Client: What surface does this nanobody cover on its target, a putative quinol monooxygenase from Uliginosibacterium paludis?

Target: MRPERELSSGGVPRRSQLPHCRLLQSKRNGNVMEAIHLLVLIETQPGKRAIQIEAFEALRPLVLAEPGCIQYELFSDDEDENRFILVEKWASREALVAHGKTAHMVAAVARNPGFRAKPASVIRMSPVGN

Starting nanobody: QVQLVESGGGSVQAGGSLRLSCVASGDTFDLNTLGWFRQAPGKEREGVAALHKPVGITYYADSVKGRFTVSLDNAKNTVYLQMNSLKPEDTALYYCAASDFSHYLTLSRSWYDYWGQGTQVTVSA

This is the structural model for those sequences.
């Protein structure tokens, strides 16, 4: 049975079977409407693990209060005490841009080299399903 | 609405120096992470140097530490890559890159949304 063949003769041609997809693109600039997902790989200097955790615990409440922050969670790598994975989700590109300009993030960027072994690796990612 | 234009590439013998320039134009107010990348024939594009504009900190790939220096002239919206003690393995197409996102200093390519067309650097043995 084909849903697109329900139209009677003389009727308007059937639209796409996925009208929900059209709503998700209601603003042609998808960056305004689409969430941004980040996977951030962090490595601390030897002996500096606790400083990373303390910095994150101080930072997280401020970040979660920002407009458009959906997820901000730090995980430890079970195979390496000095490695962490930060998972972030932002409601829009604009929210992520504003996040970087906050006083608490500017301060964090300045402090991070004191306890991190190297700059974070950042992977931008997309959900495959939901 | 952001353009990045590199210049200063060329041919040089091993041990020589070059300075690359990247002029940024357009809506540059919020370009806060600046980087240099390179791509040799048959290889993936790799990060070489990055600069965090608001804090002024820099980071370099291990292969270029001590030889390359990234710097910024804010008045000219120009980022530089000073390349000293050049080696044949530095031969590549060099790209300037920039990001509106300002809270990671990183050599991760996916952080950067704005890219120049590249300038060729060739280092002969």
């Amino acid at each position: 049975m084909r849903p697109e063949r329900e139209l009677s003769s003389g009727g308007v041609p059937r639209r796409s079977q996925l009208p929900h997809c059209r709503l998700l693109q209601s603003k042609r600039n998808g960056n305004v409407m689409e969430a941004i997902h980040l996977l951030v790989l962090i490595e601390t200097q030897p002996g500096k693990r606790a400083i990373q955790i303390e910095a994150f615990e101080a930072l997280r409440p401020l970040v979660l209060a920002e407009p458009g922050c959906i997820q901000y969670e730090l995980f430890s790598d079970d195979e390496d005490e000095n490695r962490f994975i930060l998972v972030e989700k932002w409601a829009s590109r604009e929210a992520l841009v504003a996040h970087g300009k906050t006083a608490h993030m500017v301060a964090a960027v300045a402090r991070n080299p004191g306890f991190r072994a190297k700059p974070a690796s950042v992977i931008r990612m997309s959900p495959v399903g939901n | 609405q952001v353009q990045l234009v590199e210049s200063g590439g060329g041919s040089v013998q091993a041990g020589g120096s070059l300075r690359l320039s990247c002029v940024a134009s357009g809506d540059t107010f919020d370009l806060n992470t600046l980087g240099w990348f390179r791509q040799a024939p048959g290889k993936e594009r790799e990060g070489v140097a990055a600069l965090h504009k608001p804090v002024g900190i820099t980071y370099y790939a291990d292969s270029v530490k001590g030889r390359f220096t990234v710097s910024l002239d804010n008045a000219k919206n120009t980022v530089y890559l000073q390349m000293n003690s050049l080696k044949p393995e530095d031969t590549a197409l060099y790209y300037c890159a920039a990001s509106d996102f300002s809270h990671y200093l990183t050599l991760s390519r996916s952080w950067y949304d704005y890219w120049g067309q590249g300038t060729q650097v060739t280092v002969s043995a």

Consultant: It covers a helical stretch and neighbouring strands, mostly with CDR3. Numbering is sequential along each chain, with no antibody scheme. Nothing here is measured: structures and effects on binding are all computed. Each design is compared with the template, the best so far.

Client: Does the nanobody bind better with V55W+F101W?

Consultant: No, it is predicted to bind worse. In CDR2, V55 rests against the target's V109 and A110, which tryptophan only grazes. In CDR3, W101 keeps phenylalanine's contacts with target R93, L96 and V97 and adds R124. The extra bulk may fit poorly at either site.

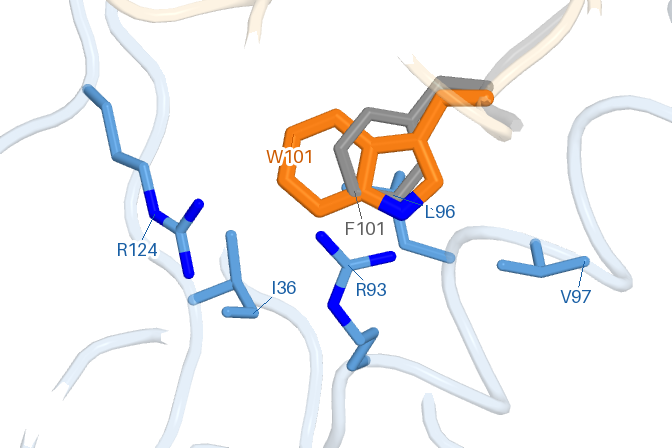
F101W near target R93, L96, V97 and R124, with the old side chain gray, the new orange and target residues blue. Only one of the repeated predictions is pictured each time, with dashes for its possible hydrogen bonds; the text goes by what most predictions agree on, which may be fewer bonds.

Client: Does S108R retain, exceed or fall short of the template's binding?

Consultant: It retains it, in the prediction. Serine packs against target V122 and hydrogen-bonds to its backbone, while arginine merely brushes it. Shifts elsewhere, including the binder's W111 meeting target L38, may compensate. The template stays.

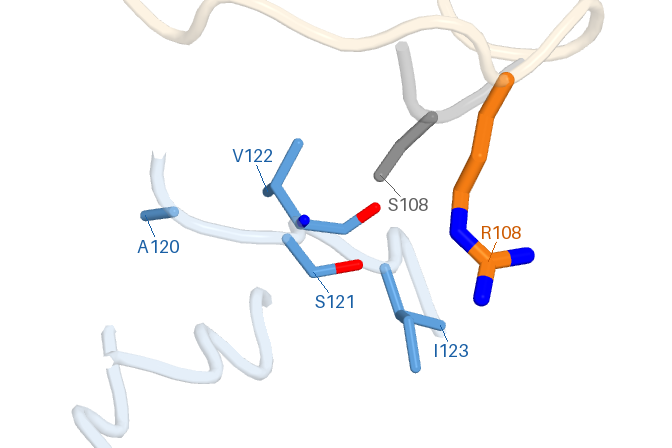
S108R beside target V122 and I123.

Client: With F101L+T106I, does the binder hold on any differently?

Consultant: Yes, its predicted hold weakens. L101 keeps phenylalanine's partners, but isoleucine lacks the hydroxyl with which T106 bonds to the target's A120 backbone, and loses steady contact altogether. That is a plausible cause, though neither substitution is isolated.

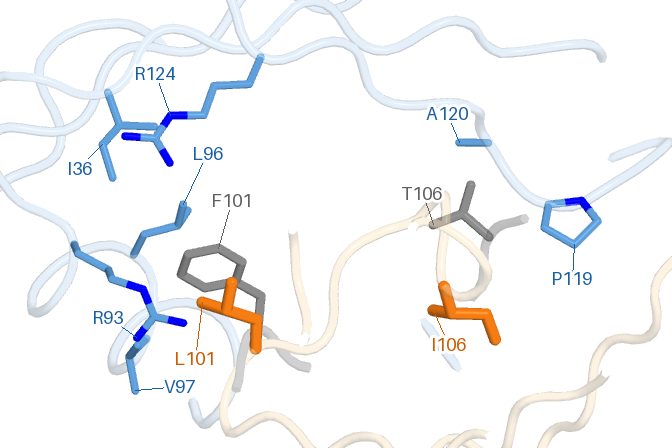
F101L+T106I with target R93, L96, V97 and A120.

Client: Would L105I improve our hit?

Consultant: No, it is predicted to be a lateral change. Both isomers only skim the target's P119 and A120, so we keep leucine.

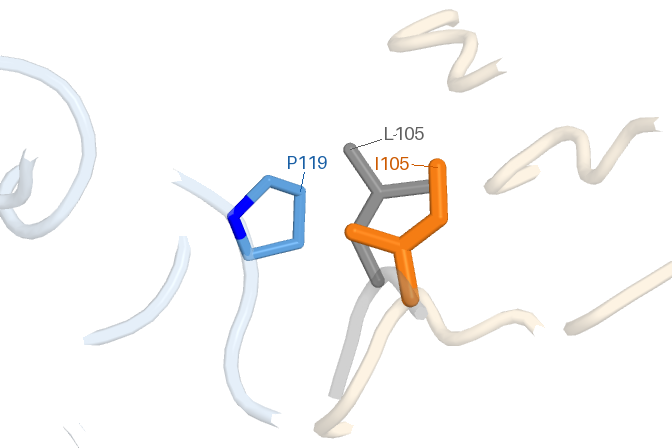
L105I next to target P119.

Client: Is I57L+Y104H an upgrade?

Consultant: Yes, a predicted upgrade, and our new template. In CDR2, L57 settles against target V109 and P113, where isoleucine only grazes P113. H104 gives up tyrosine's contact with target A120 but keeps V40, V122 and the hydrogen bond to E88, which the binder's H103 now bonds to too. Either substitution could be responsible.

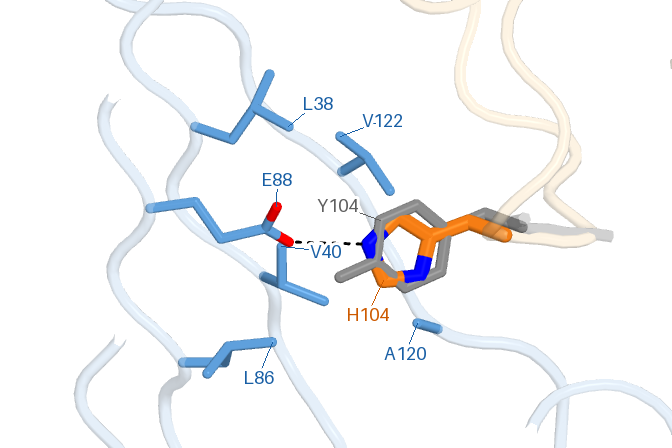
Y104H among target V40, E88, A120 and V122.

Client: Is binding better with S108F+D113E?

Consultant: No, the prediction is worse. E113 preserves aspartate's salt bridges to target R93 and R124. F108 trades serine's bond and packing at target V122 for contact with S121, making it the likelier, though unproven, culprit.

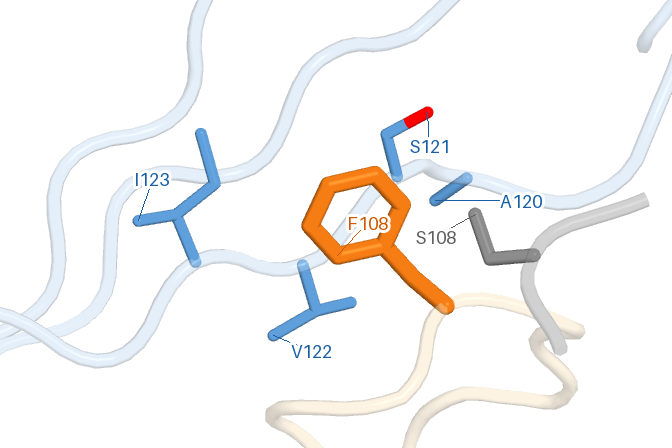
S108F beside target S121 and V122.

Client: How does L105F measure up to the template?

Consultant: It exceeds it in predicted binding and is carried forward. Where leucine hardly touches the target, F105 forms a backbone-to-backbone hydrogen bond with target A120. The ring cannot make that bond itself, so it presumably helps position the loop.

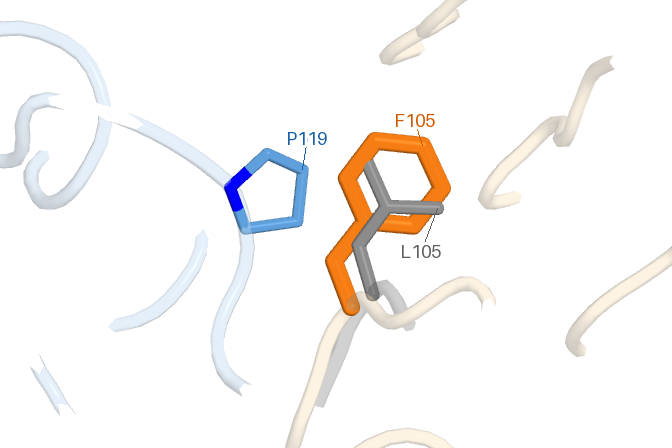
L105F next to target P119.

Client: Does N32G+P54A change the binder's hold?

Consultant: Yes, it is predicted to hold on better, and becomes the template. Neither position, in CDR1 and CDR2 respectively, touches the target steadily before or after. The binder's D30 gains packing against target V97 and K101, while its S110 loses a bond to R124. Loop adjustment is possible, but the contacts give no clear explanation.

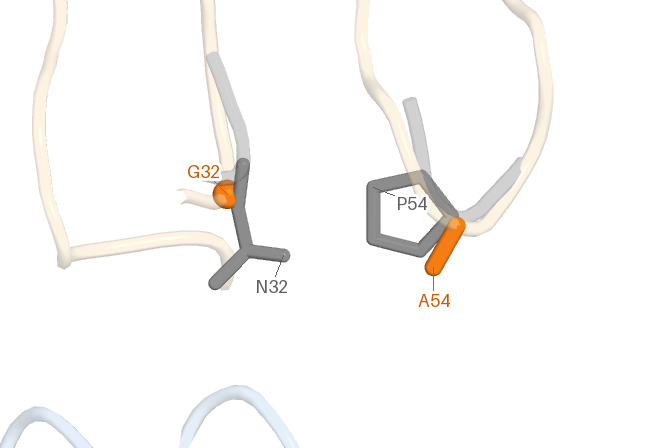
N32G+P54A, with no target residue close enough to draw.

Client: Would swapping in Y59W+S108G be an improvement?

Consultant: No, a large predicted setback. In CDR2, W59 lies against target P119 as tyrosine does. G108 loses steady contact, and the binder's S110 also loses its bond to the target's V122 backbone. Glycine may loosen this segment, although tryptophan could share the blame.

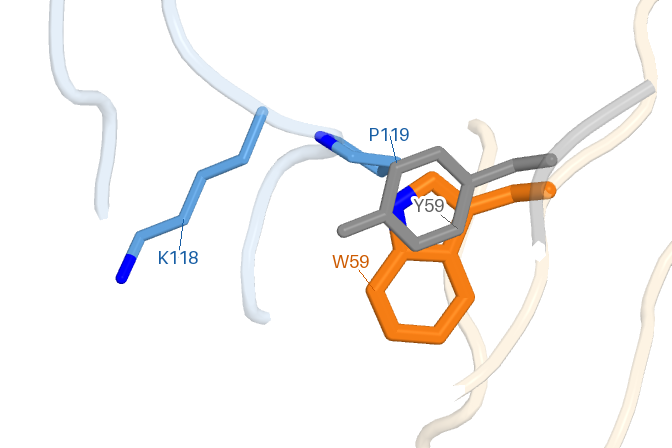
Y59W near target K118 and P119.

Client: Is S108Q an upgrade on the template?

Consultant: No, a predicted downgrade. Glutamine keeps serine's bond and packing at target V122 and adds S121. However, the binder's H103 loses its bond to target E88, and its D30 the salt bridge to K101, so the longer side chain may disturb the wider fit.

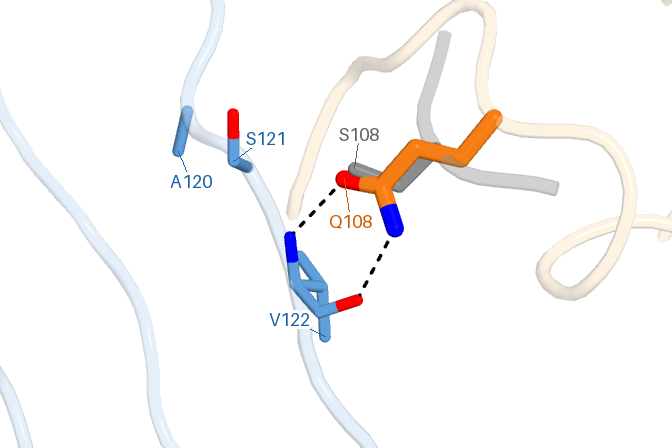
S108Q beside target S121 and V122.

Client: Does it bind better with the reversion H104Y?

Consultant: No, predicted binding is far worse. Tyrosine keeps target V40, V122 and E88 and regains A120, but the binder's H103 and F105 lose their bonds to target E88 and A120. This isolates histidine's value in the current template, perhaps because its smaller ring lets its neighbours seat properly.

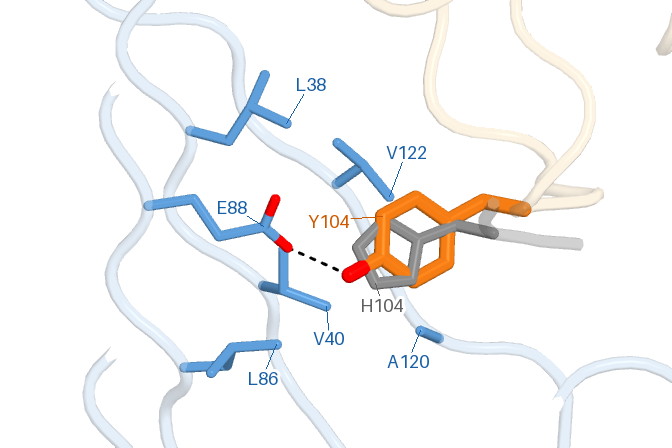
H104Y among target V40, E88, A120 and V122.

Client: Does F105N+S108T match, beat or trail the template?

Consultant: It falls far short in the prediction. T108 reproduces serine's contacts, whereas N105 loses the backbone bond to target A120, and the binder's V55 and L57 slip off target V109. Losing the ring seems the likelier cause, but the effects aren't separated.

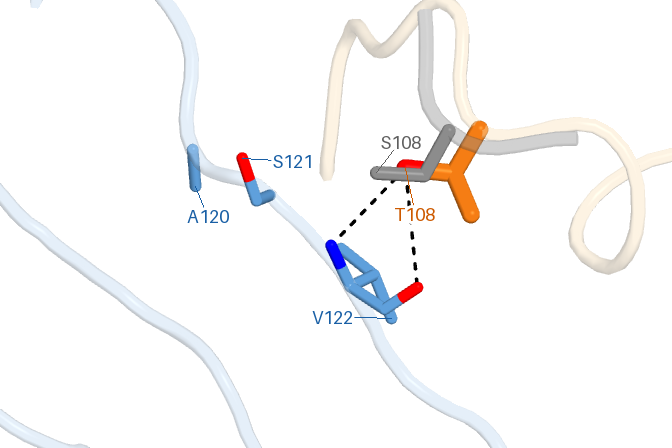
S108T beside target A120, S121 and V122.

Client: Does H103S alter the grip?

Consultant: Yes, the modelled grip improves, so this becomes the template. Histidine bonds to target E88 and packs against L96, H99 and M105; serine touches only H99. Elsewhere, the binder's D30 trades its salt bridge with target K101 for a backbone bond, and its S110 regains one to R124. Relief of crowding might outweigh the lost contacts.

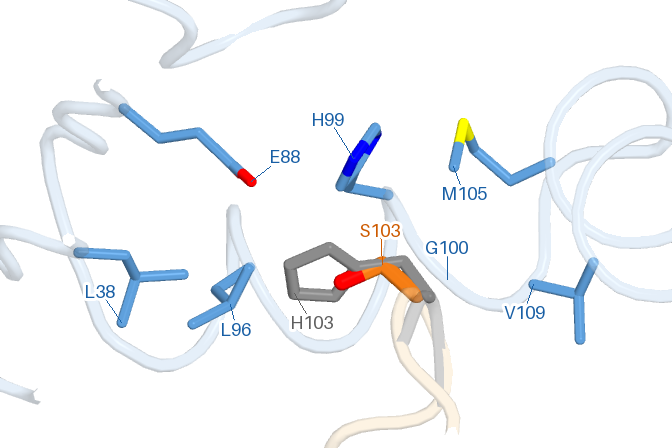
H103S near target E88, L96, H99 and M105.

Client: Would T33Y improve our hit?

Consultant: No, it is a predicted setback. Neither side chain at this CDR1 position makes steady target contact, and the binder's D100 and W111 actually gain packing, so the contacts leave this unexplained.

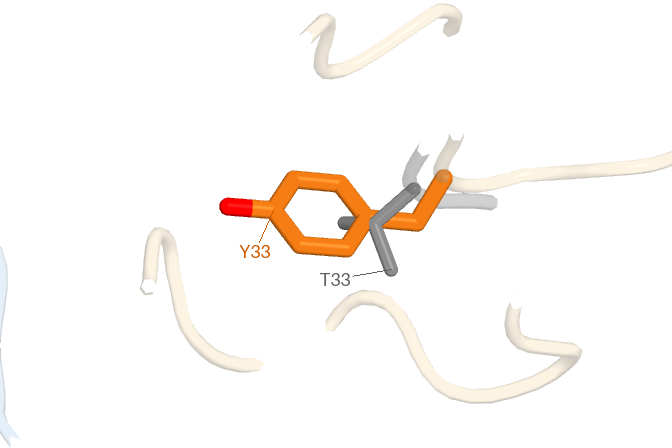
T33Y, with no target residue near enough to show.

Client: Is L57Q+S110A an upgrade?

Consultant: No, a sideways move in predicted binding. Q57 keeps leucine's packing and adds hydrogen bonds to the backbone of target V109 and A110. A110 on the binder keeps its contacts with target R124 but loses serine's bond to V122. Gain and loss may cancel, and the template stays.

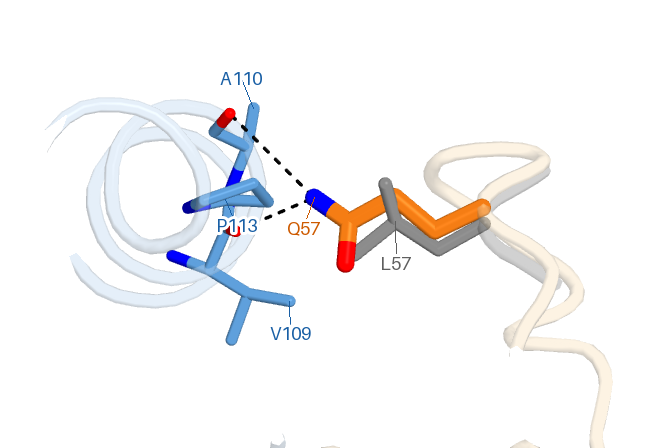
L57Q against target V109, A110 and P113.

Client: Which design is best overall?

Consultant: The one carrying N32G+P54A+I57L+H103S+Y104H+L105F, predicted to bind far better than the start.

Its sequence: QVQLVESGGGSVQAGGSLRLSCVASGDTFDLGTLGWFRQAPGKEREGVAALHKAVGLTYYADSVKGRFTVSLDNAKNTVYLQMNSLKPEDTALYYCAASDFSSHFTLSRSWYDYWGQGTQVTVSA

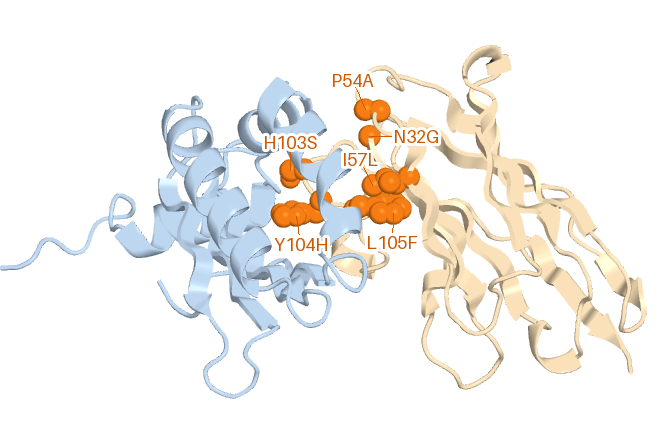
The final complex, target pale blue and binder pale orange, with side chains that differ from the start as orange spheres.

Client: So what does this target want from a binder?

Consultant: The predictions favor a CDR3 that follows the target's exposed backbone, with the binder's F105 and T106 bonding to A120, and its S108 and S110 to V122. They favor small serine at binder position 103, histidine over tyrosine at 104 facing target E88, and an aromatic ring at 105. In the best model, the binder's F101 fills the patch around target L96 and V97, its acidic D100 and D113 pair with the target's arginines, and its aliphatic V55 and L57 cover target V109.

The predictions discourage glutamine at binder position 108 and tyrosine at 33. Tryptophan at 55, 59 or 101, leucine at 101, asparagine at 105, isoleucine at 106, and glycine or phenylalanine at 108 are suspect too, though only on evidence from paired substitutions. Overall, they favor side chains that let the loop seat well over those that simply touch more of the target.